Edits to a minibinder against a Pseudomonas fimbrial-type adhesion domain

The starting design is a 94-residue minibinder for which no reliable placement on the target emerges. Its target is a fimbrial-type adhesion domain-containing protein from an unclassified Pseudomonas. All structures and outcomes here are computed, not measured, and real binding may differ.

Target sequence: MNVKISTFPSIIEASSCNVDGDIIATMPRIEINRLPSVGAVAERTPFTIGMNCDSSIAVHMVITDALNPGNIGNVLTLSSDSEAMGVGYQILRDNSPINFGHASSIAGALNQFKIVSSTGGTGGRFLIPFDIQYQRTASSRPKTGTANAVAVFTMSYQ

Starting design: MEKYIDYDSDNYLAIYIQPDGSAKVLFASKSVEDKVEEVKELAIEALKKLGKEEVLEKEDPEVIAQLYNDRLGVQYKDGDAIYVKNYIYEELKK

Modelled complex:
């Protein structure tokens, strides 16, 4: 059961961050009784996006549900070959689920959010913590099994 | 210098495991601040069980261990990808 977290590079020649490679997060197995109703969440699991940044920039990002790019909600679409049904994944920042948007490096893109207010006078290494969790999406009993999803993170350097 | 954006959360611990085997604390809530060395050792054992202990020998291994409530996450770079393997903390202690 894997969530692939990919970053989409932004083409900015003057100042930017070099974002670490793709993240493959393996979620723990979960029993259905831990998701008793629609909207119930479980297995909040941390991960970190690392980057090396030039000085004096603000860093924002938008998260895209790669398997359903029109999704502007906060629950990732499971891959068509996933066995699980009636559940999905949320990505959290600062204890709040993040709404997805179209991939864009343009400042002010829909559901874009700030992750670094300023990289300061020297820039350097930044580690940005997130979480992934299960969320029950269906009122009918969920089906257990493999549950795979893909999120793309797109940076905006301001 | 390193800059971090931490969650304001109960029962959260994040450490950076350095090449010399020491832990650099990225964030530690009071409830779990005494678990730093145990989380480090469990993350190293997890890497050994995955056959990935060689990542700790790199000049900059970038191994991050995170404990949130009852879950331990071990994040490491291998080749072109970053892997995050998650465990139930109490089961990993066995």
């Amino acid at each position: 059961m894997n969530v692939k977290i990919s970053t989409f590079p932004s083409i900015i020649e003057a100042s930017s961050c070099n974002v670490d490679g793709d993240i493959i997060a393996t979620m723990p197995r979960i029993e259905i009784n831990r998701l008793p109703s629609v909207g119930a969440v479980a297995e909040r699991t941390p991960f970190t996006i690392g980057m090396n940044c030039d000085s004096s920039i603000a860093v924002h990002m938008v998260i895209t549900d790669a398997l359903n790019p029109g999704n502007i909600g906060n629950v990732l679409t499971l891959s068509s070959d996933s066995e699980a049904m009636g559940v999905g994944y949320q990505i959290l920042r600062d204890n709040s689920p993040i709404n997805f948007g179209h991939a864009s490096s343009i400042a002010g893109a829909l559901n874009q959010f700030k992750i670094v207010s300023s990289t300061g006078g020297t820039g350097g290494r930044f580690l940005i913590p997130f979480d992934i969790q299960y969320q029950r999406t269906a009122s009918s009993r969920p089906k257990t099994g493999t549950a795979n999803a893909v999120a793309v993170f797109t940076m905006s350097y301001q | 210098m390193e800059k971090y954006i931490d969650y304001d959360s109960d029962n959260y611990l994040a450490i950076y495991i350095q090449p010399d085997g020491s832990a650099k604390v990225l964030f530690a809530s009071k409830s779990v601040e005494d678990k730093v060395e145990e989380v480090k050792e469990l993350a190293i054992e997890a890497l050994k069980k995955l056959g990935k202990e060689e990542v700790l020998e790199k000049e900059d291994p970038e191994v991050i261990a995170q404990l949130y409530n009852d879950r331990l996450g071990v994040q490491y770079k291998d080749g072109d990808a970053i892997y995050v393997k998650n465990y139930i903390y109490e089961e990993l202690k066995k």

The first mutant carries A81N and K85E, both in the binder's sixth strand, and probably gains greatly in predicted affinity. The binder now has a defined position, with Asn81 against target Ile24 and Glu85 grazing target Thr26. These small contacts hardly explain so large a change, and neither edit can be credited alone. This mutant becomes the running best.

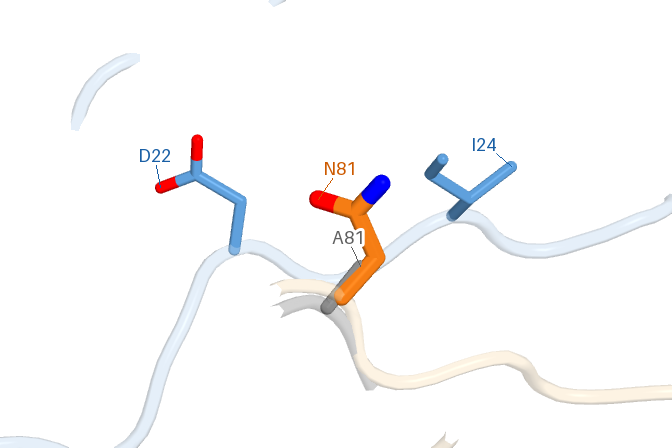
A81N near target Asp22 and Ile24, with the old side chain gray, the new one orange and target residues blue. Dashes in these pictures mark polar contacts in a single prediction; the text follows the consensus of the predictions, so the two can differ.

With Q66E and E85Q, the modelled interaction suffers badly, and the binder has no dependable position. Binder Gln66, in the fourth strand, had rested on target Pro46 and Phe47 and hydrogen-bonded to target Thr48. Glutamate may be costly there because it puts a charge against nonpolar rings, though the other edit could also contribute.

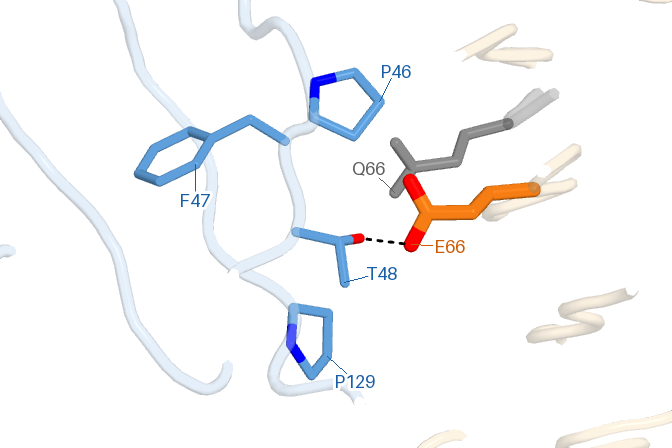
Q66E with target Pro46, Phe47, Thr48 and Pro129.

The Q66M and Q75E mutant's predicted grip is far looser than the running best's, again without a settled placement. Both binder glutamines had hydrogen-bonded to target Thr48, with fifth-strand Gln75 reaching its backbone. Neither replacement side chain normally donates a hydrogen bond, which suggests that the amides matter.

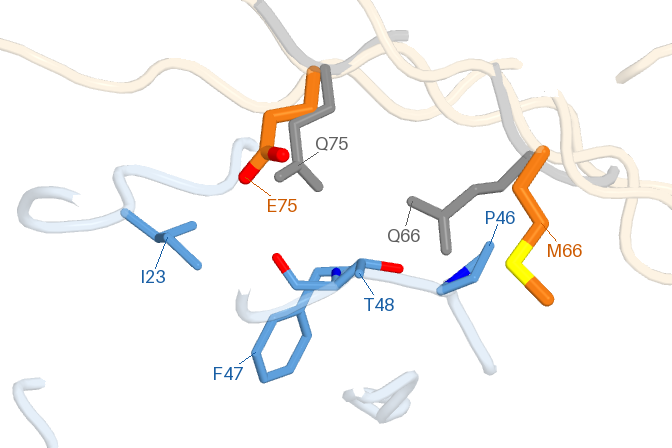
Q66M and Q75E laid onto the earlier design's pose, with target Pro46, Phe47 and Thr48.

With E62H and R71A, the modelled complex seems much more loosely bound, and its arrangement is uncertain. Binder Glu62, in a loop, had formed a salt bridge with target Arg125, and fifth-strand Arg71 one with target Glu43. These pairings apparently outweigh the like charges nearby, target Asp20 and Arg34 respectively.

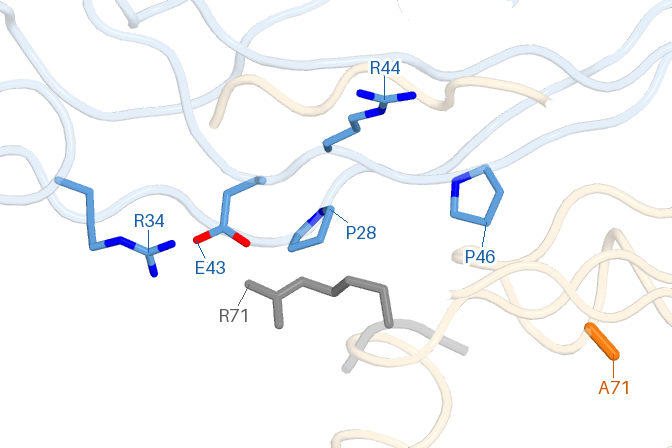
R71A laid onto the earlier design's pose, with target Pro28, Arg34 and Glu43.

K3R with V84I probably costs much of the predicted affinity, and no clear docking remains. The backbone of binder Lys3, in the first strand, had bonded to target Arg125. Binder Val84 had paired its backbone with target Ile24 and Thr26 while lying against Ala25 and Phe47. Both edits are conservative, so one of these sites may have little spare room.

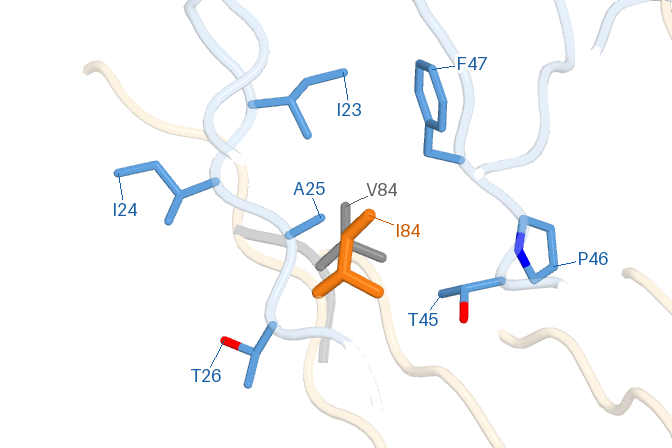
V84I with target Ile24, Ala25, Thr26 and Phe47.

The computed interaction suffers heavily with L26Q and I82L, leaving the binder's position unresolved. Binder Leu26, in the third strand, had touched target Leu127, a poor partner for polar glutamine. Binder Ile82 had covered target Asp20, Gly21 and Ile23 and paired its backbone with Asp22 and Ile24. Leucine favors strands less than isoleucine does, which might weaken that pairing.

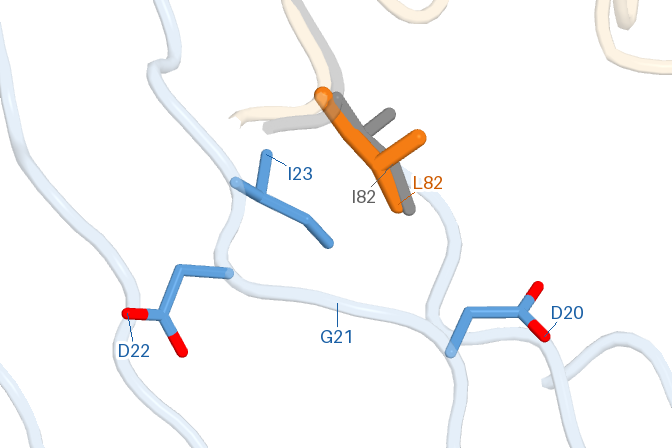
I82L with target Asp20, Gly21, Asp22 and Ile23.

The Y68I and G73A mutant is predicted to grip more tightly. In the binder's fourth strand, Ile68 gives up the tyrosine's hydrogen bond to target Arg44 but still lies against Arg44 and Pro46. On the adjacent strand, Ala73 reaches target Pro46, where glycine made no lasting contact, and binder Arg71 gains contact with target Pro28. A snugger nonpolar fit around Pro46 plausibly explains the gain. Both edits join the running best.

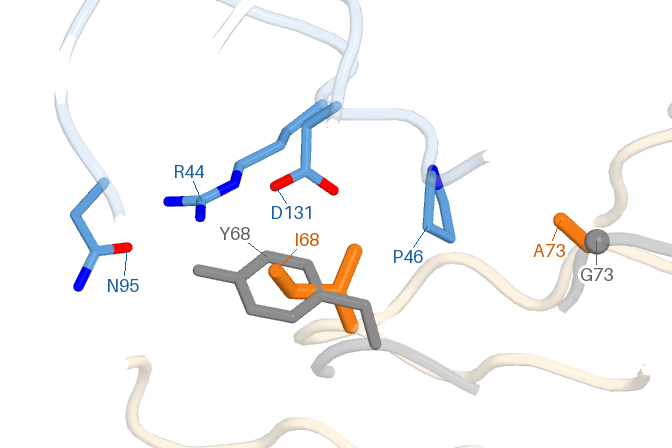
Y68I and G73A with target Arg44 and Pro46.

With Y4M and Y7L, the modelled complex seems far more loosely bound. Binder Met4, in the first strand, rests on target Leu127 and Pro129, whereas the tyrosine only brushed Leu127. In the following loop, Leu7 still meets target Pro129 but cannot make the hydrogen bonds of binder Tyr7 to target Arg44 and Asp131. Losing them is the likelier cause.

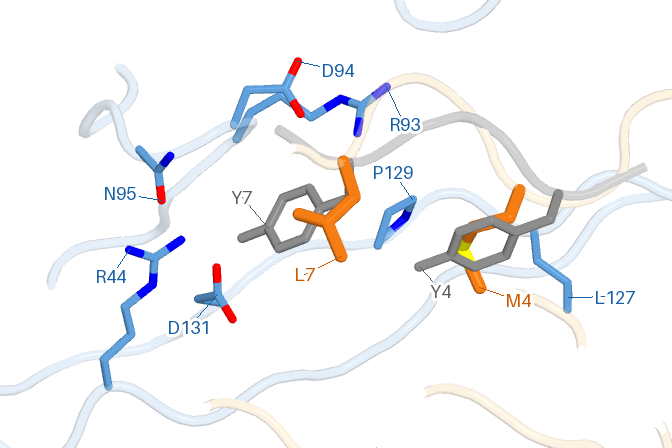
Y7L and Y4M with target Arg44, Leu127, Pro129 and Asp131.

Y16P with I68M probably brings a large loss in predicted affinity. Binder Met68 retains the contacts with target Arg44 and Pro46, and binder Pro16 grazes target Leu127, where the tyrosine had no steady partner. Proline may distort the binder's second strand. Despite some new packing elsewhere, binder Glu62 loses its salt bridge and binder Arg71 leaves target Pro28.

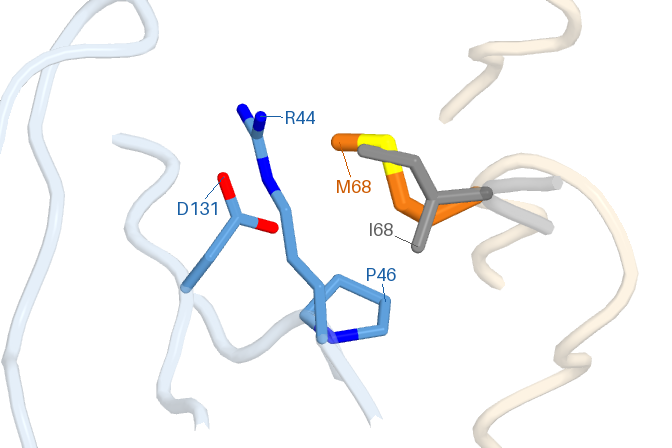
I68M with target Arg44, Pro46 and Asp131.

The predicted interaction suffers greatly with I5D and N86W. Binder loop residue 5 trades packing on target Leu127 for a backbone bond to it and a salt bridge to target Arg93. In the binder's sixth strand, Trp86 spreads over target Met27, Pro28 and Thr45 but loses the asparagine's hydrogen bond to the Thr26 backbone. Binder Arg71 leaves target Pro28 and Thr45, possibly crowded out by the indole ring.

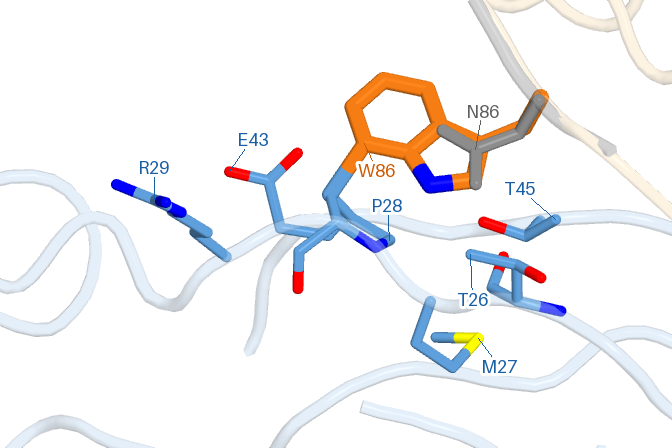
N86W with target Thr26, Met27, Pro28 and Thr45.

The Y16K and N86S mutant's computed grip is tighter than before. Neither tyrosine nor lysine at binder position 16 steadily touches the target, and Ser86 only skims target Thr26, Pro28 and Thr45, without the asparagine's hydrogen bond. The edited sites therefore do not explain the gain, although binder Glu2 now meets target Leu127 and binder Gln75 settles against target Thr48. This mutant is the new running best.

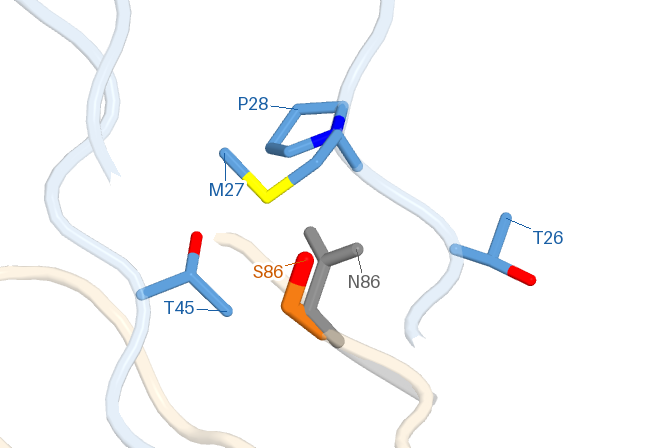
N86S with target Thr26, Pro28 and Thr45.

With E2G and E85L, the modelled complex seems much more loosely bound. Binder Gly2 gives up the glutamate's contact with target Leu127 and only brushes Arg125, while Leu85 grazes target Thr26 as before. Binder Ser86 gains a hydrogen bond to target Thr45, but binder Met1 loses its backbone bond to target Arg125. Flexible glycine may fray the first strand.

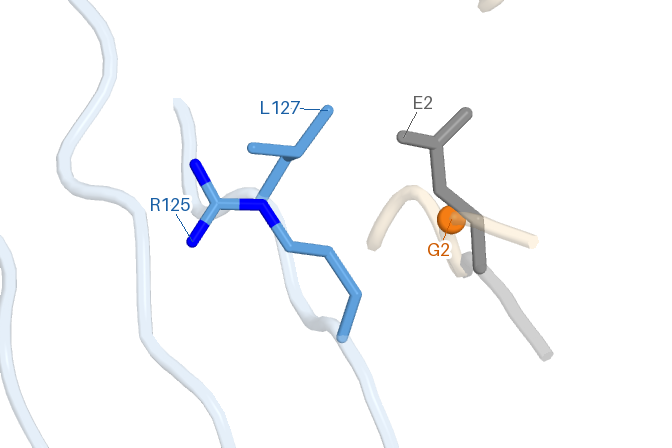
E2G with target Arg125 and Leu127.

N81P with S86A probably lowers predicted affinity sharply, and the binder cannot be placed reliably. Binder Asn81 had leaned on target Ile24, and Ser86 had made only light contacts. Proline restricts the backbone and lacks an amide hydrogen, so it could disrupt the strand pairing that begins at the next residue.

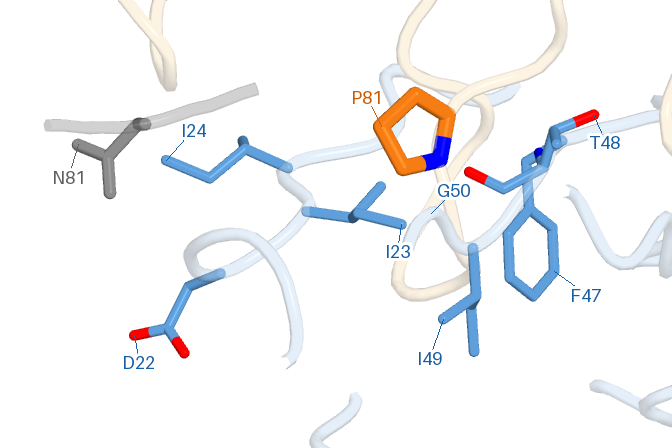
N81P laid onto the earlier design's pose, with target Asp22, Ile23 and Ile24.

The modelled interaction suffers severely with Y7N and D80P, and no definite arrangement survives. Binder Asp80, in a loop, had only brushed target Gly21 and Asp22, but proline could reshape the entry to the sixth strand. Asparagine is probably too short to replace binder Tyr7 between target Arg44 and Asp131.

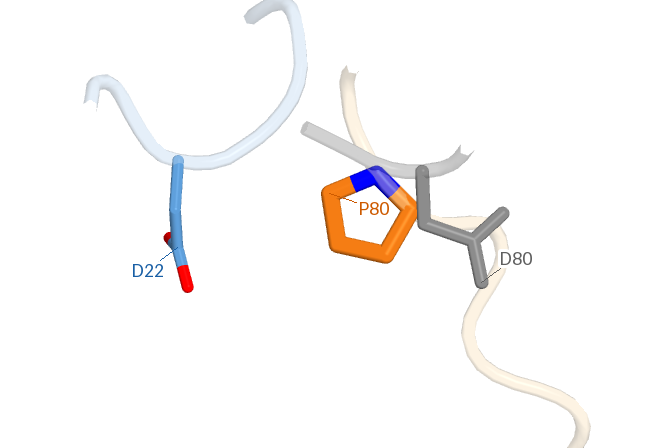
D80P laid onto the earlier design's pose, with target Asp22.

The D8N and R71M mutant's predicted grip is far looser, with its position on the target unclear. Binder Asp8, in a loop, had bonded to target Asn95 through its backbone, which asparagine could also do. Methionine cannot replace the salt bridge from binder Arg71 to target Glu43, making that edit the stronger suspect.

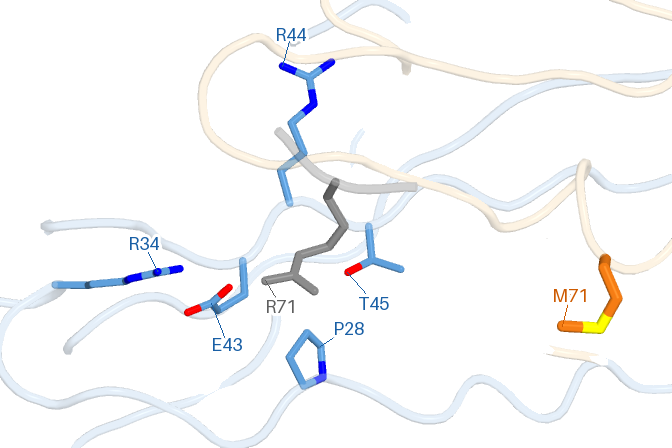
R71M laid onto the earlier design's pose, with target Pro28, Arg34 and Glu43.

With I82H and S86W, the computed complex seems far more loosely bound. Binder His82 keeps the backbone pairing but loses contact with target Gly21. Binder Trp86 covers target Met27, Pro28, Glu43 and Thr45, and binder Arg71 again leaves Pro28. This recurrence supports crowding by tryptophan, though histidine may share the blame.

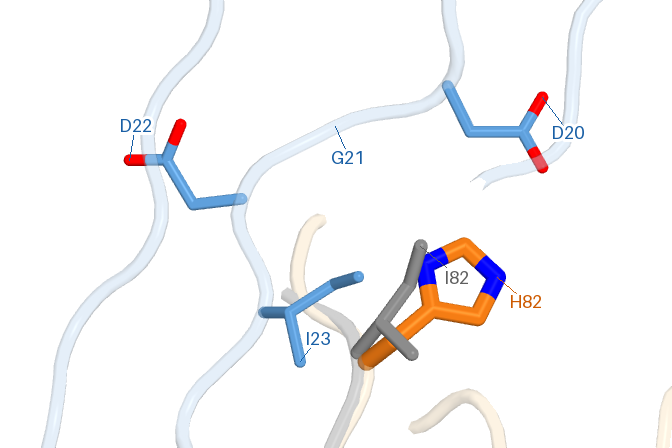
I82H with target Asp20, Gly21, Asp22 and Ile23.

I5V with E85D probably makes no real difference to predicted affinity. Binder Val5 no longer reaches target Val116 but keeps the contact with Ile128 and the backbone bond to Leu127. Binder Asp85 grazes target Thr26 as glutamate did. Preserving each side chain's character seems sufficient here, and the running best stands.

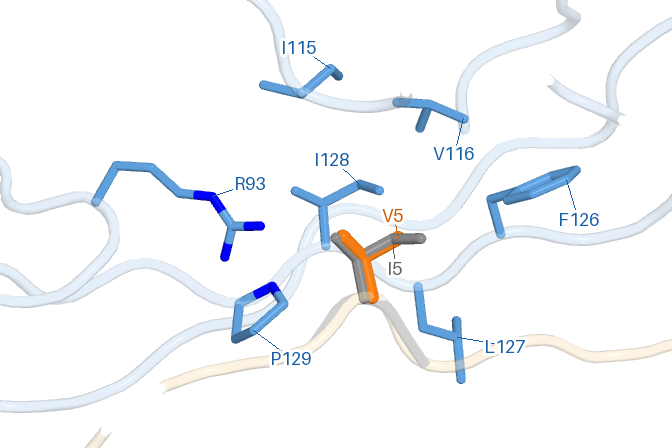
I5V with target Val116, Leu127 and Ile128.

The best design overall carries Y16K, Y68I, G73A, A81N, K85E and N86S. It has a confidently modelled interface and is predicted to bind far better than the start.

Final design: MEKYIDYDSDNYLAIKIQPDGSAKVLFASKSVEDKVEEVKELAIEALKKLGKEEVLEKEDPEVIAQLINDRLAVQYKDGDNIYVESYIYEELKK

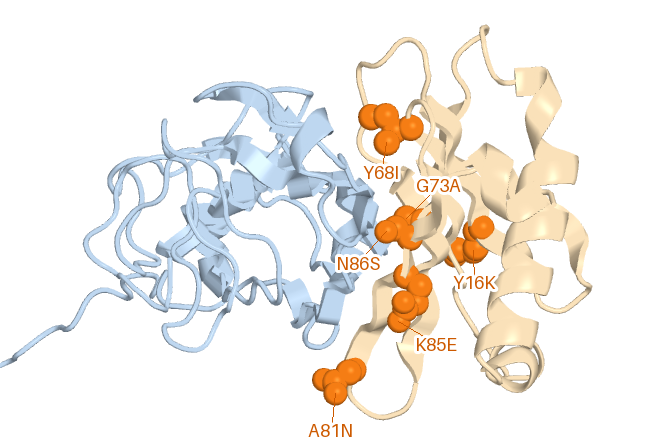
The whole final complex, with the target pale blue, the binder pale orange and side chains that differ from the start as orange spheres.

The predictions favor a binder that pairs its backbone with two stretches of this target: binder residues 1, 3 and 5 with target Arg125 and Leu127, and binder residues 82 and 84 with target Asp22, Ile24 and Thr26. Branched nonpolar side chains suit binder positions 5, 82 and 84. Between these stretches, the favored binder has Ile68 and Ala73 over target Pro46, and Gln66 and Gln75 bonding to target Thr48. Binder Tyr7 links target Arg44 and Asp131, while binder Glu62 and Arg71 offer opposite charges to target Arg125 and Glu43. An acidic residue at binder position 85 and serine at 86 accompany the best results.

The predictions disfavor proline in or beside the binder's strands, glycine at position 2, tryptophan at 86, and removal of the hydrogen-bonding or charged groups above. Because every mutant carries paired edits, these preferences remain inferences about individual positions.